# Side-chain swaps in a minibinder against a Clostridiaceae tetratricopeptide repeat protein

A site that mixes hydrophobic and charged side chains poses a double problem: a binder must cover the nonpolar surface without stripping water from charges it cannot pair. The largely helical site examined here, on a tetratricopeptide repeat protein from Clostridiaceae, was of this kind.

Target sequence: MSIKKSIDDLGKLFGKTVLENDKNIDAEKIGSTDLFKIILNKLFHEGNYDKAEDLIFEELEKNDSPEVYEIAMEFYNALLQKSDEELNESNFSREEIYQGLDDIKKFETN

Starting binder: SPIVDRLILEGFEGLRKMSRIAEEIDQNPAAAREIARDPEAAQLTSEIKALILELGQPGLSTQQKIAILRSIISKLRRLIPISERILNN

Predicted starting complex, target first:
Amino acid sequence: MSIKKSIDDLGKLFGKTVLENDKNIDAEKIGSTDLFKIILNKLFHEGNYDKAEDLIFEELEKNDSPEVYEIAMEFYNALLQKSDEELNESNFSREEIYQGLDDIKKFETN
Amino acid sequence: SPIVDRLILEGFEGLRKMSRIAEEIDQNPAAAREIARDPEAAQLTSEIKALILELGQPGLSTQQKIAILRSIISKLRRLIPISERILNN
């Protein structure tokens, strides 16, 4: 097992452990930016980029702030660094990254 | 707890940094062989997993969660320099 696989497995386990079985993750119920970031990190380490993207847009709609916008940019930039193979394994594509980057432009208020 | 949340985020930061370093190591066959045989890297990785599993036990107090999270972060802070040294060897 490669060291990358080992570390990514630890990230997945950590995310599952710190937010075990929160079946009702809803941006409307997230009371702080720290909790939003924790949930987003969990989804990212699970490779659940579609749900991560949904959560980002829900948070942008609820809390149109520079901080949330920056978190969204960091998410897409992290995905840009992944190979096409890693993205496809998570049912995501490079085209969806560029579409997401374009879609968040309307939330860039300053 | 704001303290627990901040420590969780610090843990994710360490894991993400280690993932980036690990990717570079895997792309370098000599580094990949060296880290695979490094007994301290292996021990730290195993200890981090055990601490994450301990963190998942029911009934932990806030103080117990803080202690476990700080231990995970501390071990990541030891693992990162070892891994960077191997990568830059």
């Amino acid at each position: 097992m490669s060291i990358k696989k080992s570390i990514d497995d630890l990230g997945k386990l950590f995310g599952k452990t710190v937010l075990e079985n929160d079946k009702n993750i809803d941006a409307e119920k997230i009371g702080s930016t720290d909790l939003f970031k924790i949930i987003l990190n969990k989804l990212f380490h699970e490779g659940n980029y579609d749900k991560a993207e949904d959560l980002i847009f829900e948070e942008l709609e609820k809390n149109d702030s520079p901080e949330v916008y920056e978190i969204a940019m960091e998410f897409y930039n992290a995905l840009l660094q992944k190979s096409d193979e890693e993205l496809n394994e998570s049912n995501f594509s490079r085209e969806e990254i560029y579409q997401g980057l374009d879609d968040i432009k309307k939330f860039e208020t300053n | 707890s704001p303290i627990v949340d901040r420590l969780i985020l610090e843990g994710f930061e360490g894991l993400r940094k280690m993932s980036r370093i690990a990717e570079e190591i895997d792309q370098n066959p000599a580094a990949a062989r060296e880290i695979a045989r490094d007994p301290e890297a292996a021990q730290l990785t195993s200890e981090i997993k055990a601490l994450i599993l301990e963190l998942g036990q029911p009934g932990l107090s806030t103080q117990q969660k803080i202690a476990i999270l700080r231990s995970i972060i501390s071990k990541l802070r030891r693992l990162i320099p070892i891994s960077e040294r191997i990568l830059n060897n």

Every structure and every verdict on binding came from prediction, not measurement. Each variant was made from, and compared with, the best design up to that point, called the baseline. Residues preceded by "target", singly or in a series, are the target's; all others are the binder's.

## F12T/R16H

In helix 1, F12 lay against target F14, G15, V18, I38, N41 and H45, and R16 hydrogen-bonded to target N41. The double substitution reduced predicted affinity and was dropped. T12 only grazed target F14 and N41, and H16 scarcely reached target F44 and H45. Both replacements were probably too short to span the gap.

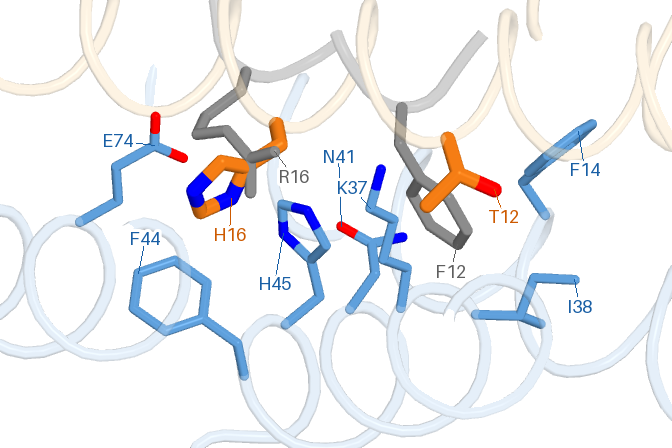
F12T/R16H near target F14, N41, F44 and H45, with old side chains gray, new ones orange and target residues blue. Each close-up shows one of several predicted models, with close polar atoms joined by dashes; the text counts only contacts that most of the models share.

## I8F/F12R/I35L

I8 shared target F14, V18 and I38 with F12, while I35 in helix 2 touched target I3. As a result of these swaps, much predicted affinity was lost. The binder shifted, with F8 on target F14, G15 and V18, R12 on target F14 alone, and L35 still on target I3. A charge plausibly suited the aromatic ring's largely nonpolar surroundings poorly.

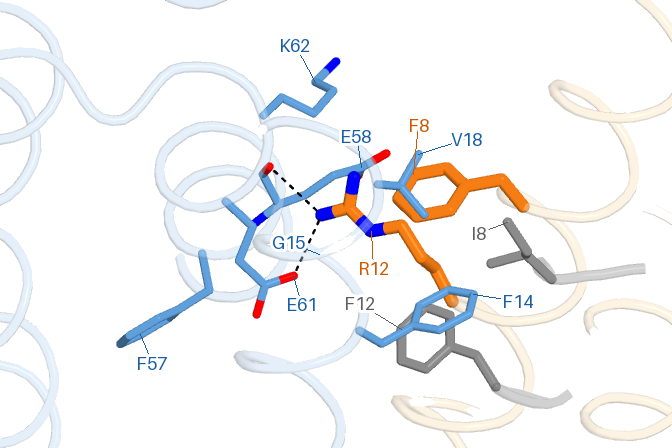
F12R and I8F with target F14, G15 and V18.

## L15M/I48E

L15 contacted target F14, and I48 in helix 3 contacted target L10. Carrying L15M/I48E, the binder formed a far weaker modelled interaction than the baseline. It could not be placed reliably, though burying a carboxylate against leucine was a likely liability.

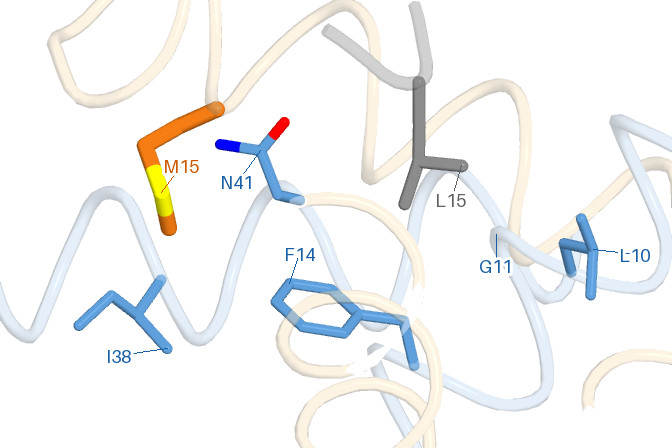
L15M overlaid on the baseline pose, near target L10, G11 and F14.

## R6G/D26M/I35K

These swaps replaced R6, salt-bridged to target D34; D26, hydrogen-bonded to target S2 and the target K4 backbone; and I35, beside target I3. What followed for predicted binding was severe impairment. In a shifted pose, G6 had no stable partner, M26 met target S2 and I3, and K35 met target I3. Glycine removed the salt bridge and may also have loosened helix 1.

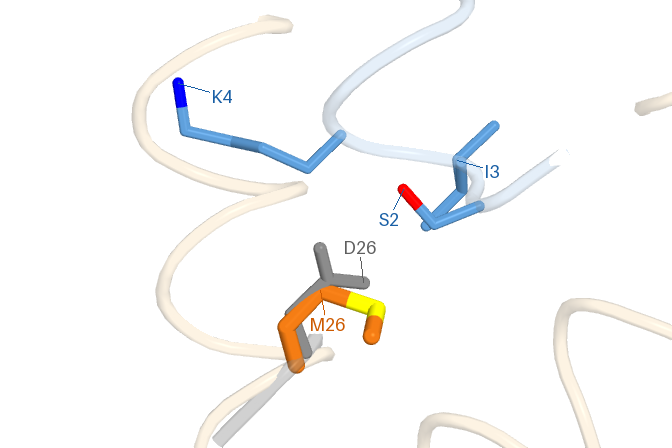
D26M near target S2, I3 and K4, with the old binder overlaid on the new pose.

## G11T/T45I

G11 in helix 1 only brushed target F14, as T45 in helix 3 did target L10. The computed verdict was better, and this variant became the baseline. T11 packed against target F14 and I45 against target I7; R16 also gained target F44, and L55 target F14. Added nonpolar bulk probably filled gaps, although neither swap was tested alone.

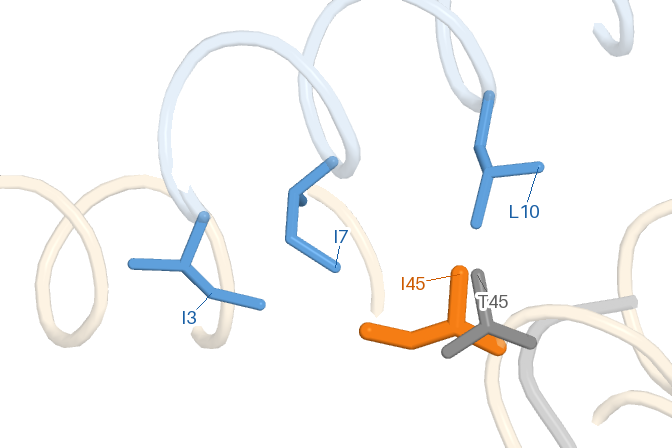
T45I with target I3, I7 and L10.

## F12S/R16L/S19I

F12 covered the patch around target F14, R16 touched target N41 and F44, and S19 hydrogen-bonded to target D8. The triple substitution lowered predicted affinity. The binder moved, bringing S12 to target I39 and I19 to target I7 and S32, while L16 made only glancing contacts. Losing the ring may have let helix 1 slide.

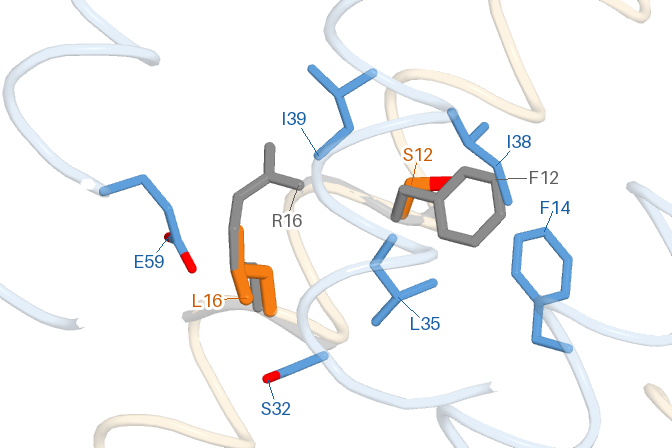
F12S and R16L near target S32, L35 and I39, with the old binder overlaid on the new pose.

## I8T/I52L

I8 rested on target F14, V18 and I38, and I52 in helix 3 on target L10, L13, F14 and T17. With these swaps, predicted affinity was lost. In an altered pose, T8 met target F14 and K42, L52 missed target T17, and positions 5, 8 and 9 all left target I38. Threonine was perhaps too small and polar here.

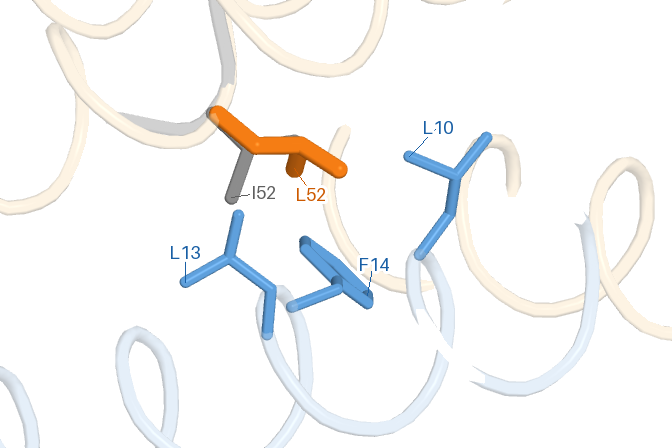
I52L near target L10, L13 and F14, with the old binder overlaid on the new pose.

## L9Y/K65I

L9 sat against target D34, K37 and I38, and K65 in helix 4 paired with target D22. Carrying L9Y/K65I, the binder was predicted to bind more weakly than the baseline. Y9 kept only target K37, and I65 had no lasting contact. A poorly fitting ring or the missing salt bridge could have been responsible.

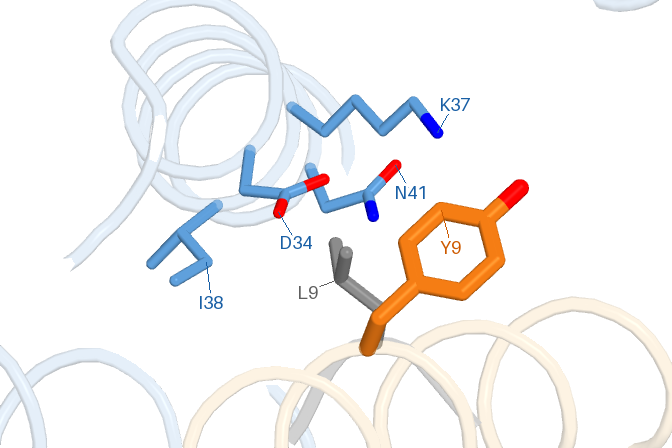
L9Y with target D34, K37 and I38.

## L9E/T11V/K49W

This variant replaced L9, beside target D34, K37 and I38; T11, on target F14; and K49, on target L10. The predicted consequence was impaired binding. E9 disengaged, possibly repelled by target D34, and F12 lost target N41 and H45. V11 retained target F14, while W49 spread across target D9, L10, L13 and D34 without evidently compensating.

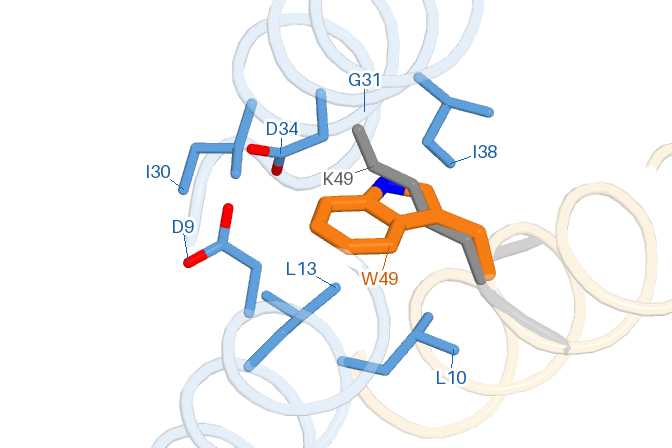
K49W near target D9, L10, L13 and D34, with the old binder overlaid on the new pose.

## D5V/E23R/D38N

D5 touched target I38, E23 lay on target K4 near the like charge of target E86, and loop residue D38 had no regular partner. The prediction showed essentially no difference, so the baseline stayed. V5 reached target I30, D34 and I38, R23 formed a salt bridge with target E86, and N38 remained free. These added contacts brought no evident benefit, perhaps because they were peripheral.

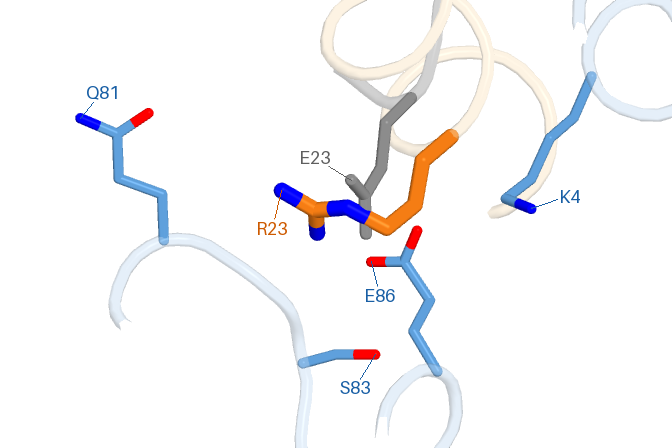
E23R with target K4, Q81 and E86.

## L15V/L53F/L55I

L15 contacted target F14; in helix 3, L53 contacted target L13, and L55 target F14 and T17. The substitutions were about neutral for predicted affinity and were not kept. V15 met target G11 and H45, F53 disengaged, and I55 retained only a backbone hydrogen bond to target N21. The packing lost was apparently dispensable or offset.

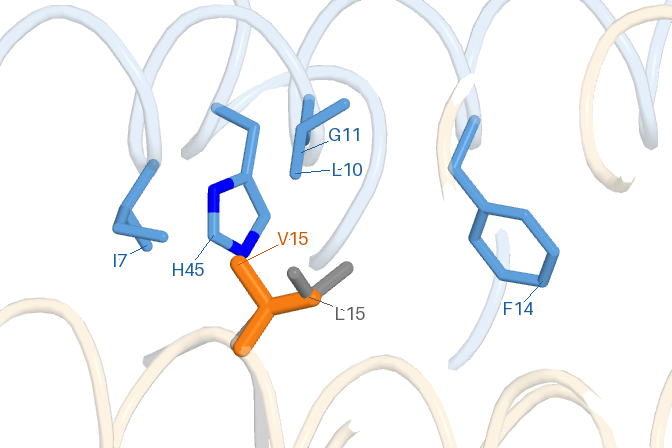
L15V with target G11, F14 and H45.

## I8F/E23A

I8 spanned target F14, V18 and I38, and E23 lay on target K4 near target E86. As a result of I8F/E23A, predicted affinity fell. A23 kept target K4 and removed the like-charge pairing, but F8 missed target I38. A flat ring probably fitted less well than branched isoleucine.

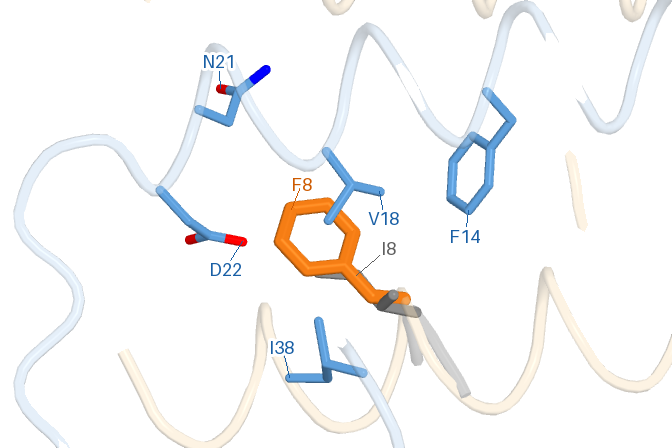
I8F with target F14, V18 and I38.

## D5T/R16Y/E23R

D5 touched target I38, R16 target N41 and F44, and E23 target K4. With all three swapped, the modelled interaction was weaker than the baseline's. T5 moved to target D34, Y16 lay on target F44 and A78, and R23 bonded to target Q81 and E86. Since E23R had been tolerated earlier, the lost contacts with target I38 and N41 were likelier causes.

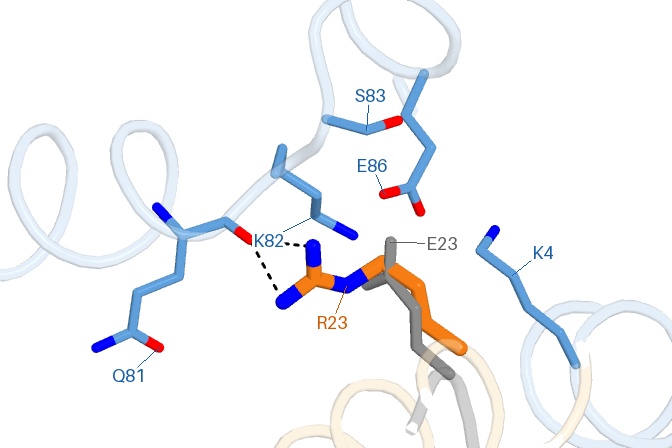
E23R with target K4, Q81, K82 and E86.

## I3R/T11V/L53I

The swaps altered the binder's I3, which had no consistent partner; T11, on target F14; and L53, on target L13. Impairment of predicted binding followed. R3 stayed free, V11 kept target F14, and I53 only skimmed target L13. These small contact changes did not explain the result.

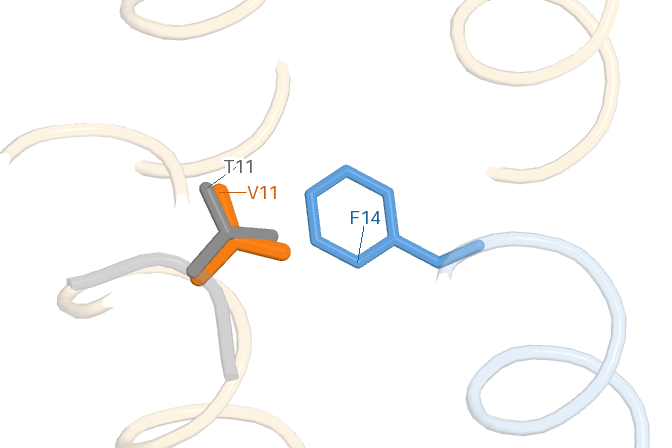
T11V with target F14.

## D5N/I52L

D5 lay on target I38, and I52 on target L10, L13, F14 and T17. The computed verdict was a near tie, leaving the baseline unchanged. N5 kept target I38, and L52 lost only target T17. Leucine thus seemed acceptable here, implicating I8T in the earlier I8T/I52L decline.

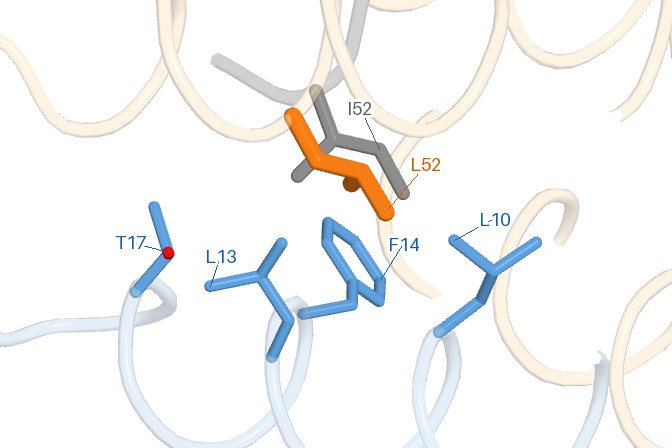
I52L with target L10, L13, F14 and T17.

## R16L/D26L/R70N

R16 hydrogen-bonded to target N41 and touched target F44, D26 hydrogen-bonded to target S2 and K4, and R70 in helix 4 had no stable contact. The triple substitution enhanced predicted affinity and became the baseline. L16 lay against target F44 and L26 against target K4, while N70 remained free. Leucines on an aromatic ring and a lysine's hydrocarbon stem may have cost less to dehydrate than charged groups, but no swap was isolated.

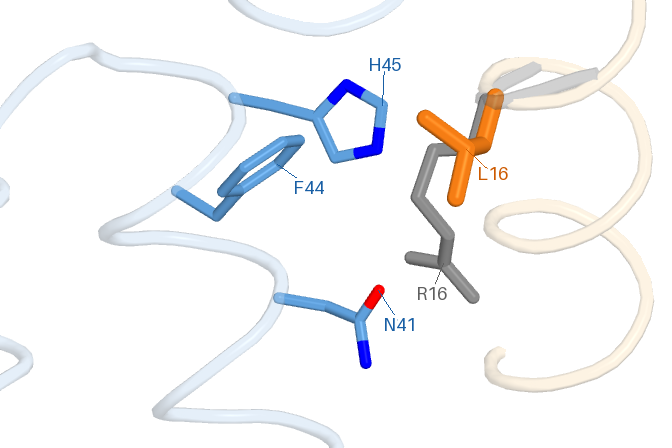
R16L with target N41, F44 and H45.

## T11L/L69F

T11 and the helix 4 residue L69 both touched target F14. With both enlarged, predicted affinity dropped sharply. No dependable pose emerged, so crowding around target F14 remained only a plausible explanation.

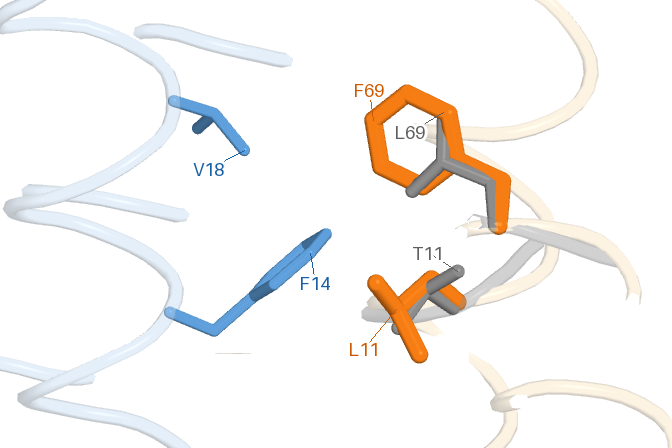
T11L/L69F overlaid on the baseline pose, near target F14 and V18.

## F12V/I52Y/K65H

F12 covered target F14, G15, V18, N41, K42 and H45, I52 covered target L10, L13, F14 and T17, and K65 now lacked a steady partner. Carrying these swaps, the binder formed a far weaker predicted interaction than the baseline. Its placement was uncertain; shrinking one central side chain while enlarging another probably spoiled the fit.

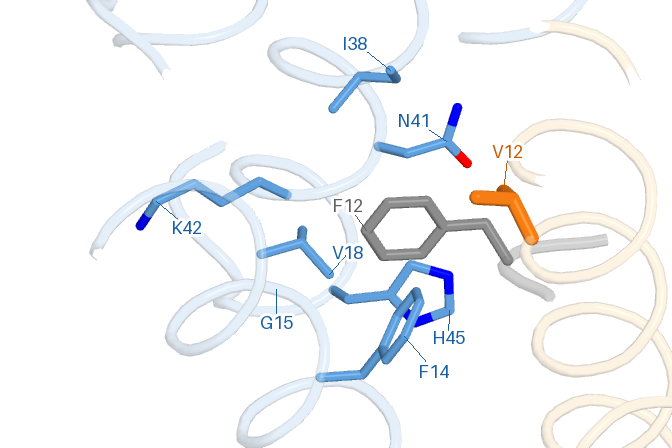
F12V overlaid on the baseline pose, near target F14, V18, N41 and H45.

## What the predictions favored

The best design combined G11T/T45I with R16L/D26L/R70N. Its interface was confidently modelled, and its predicted binding was far better than that of the starting binder.

Final binder: SPIVDRLILETFEGLLKMSRIAEEILQNPAAAREIARDPEAAQLISEIKALILELGQPGLSTQQKIAILNSIISKLRRLIPISERILNN

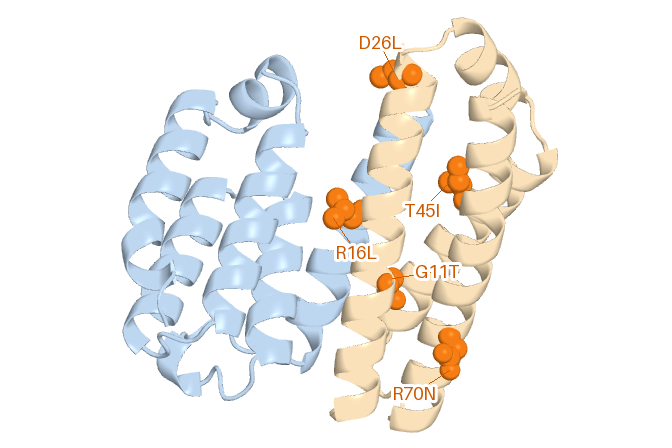
The final complex, with the target pale blue, the binder pale orange and side chains differing from the start as orange spheres.

The predictions favored a closely fitted nonpolar surface around target F14, supplied by I8, T11, F12, L15, I52, L55 and L69. Phenylalanine suited position 12, and branched aliphatic side chains suited positions 8 and 9 beside target I38; every variant altering these three fared worse, always alongside other swaps. Position 52 accepted isoleucine or leucine. Gains came with threonine at 11 plus isoleucine at 45, facing target F14 and I7, and with leucines at 16 and 26, facing target F44 and K4, introduced together with N70. L16 did not rescue a variant lacking F12.

The predictions disfavored combinations that put charges at the nonpolar positions 9, 12, 35 or 48, placed glycine at 6, or enlarged 11 and 69 together. Variants adding a salt bridge to target E86 gained nothing overall. The favored course was to preserve the hydrophobic center and extend it with modestly sized, uncharged side chains.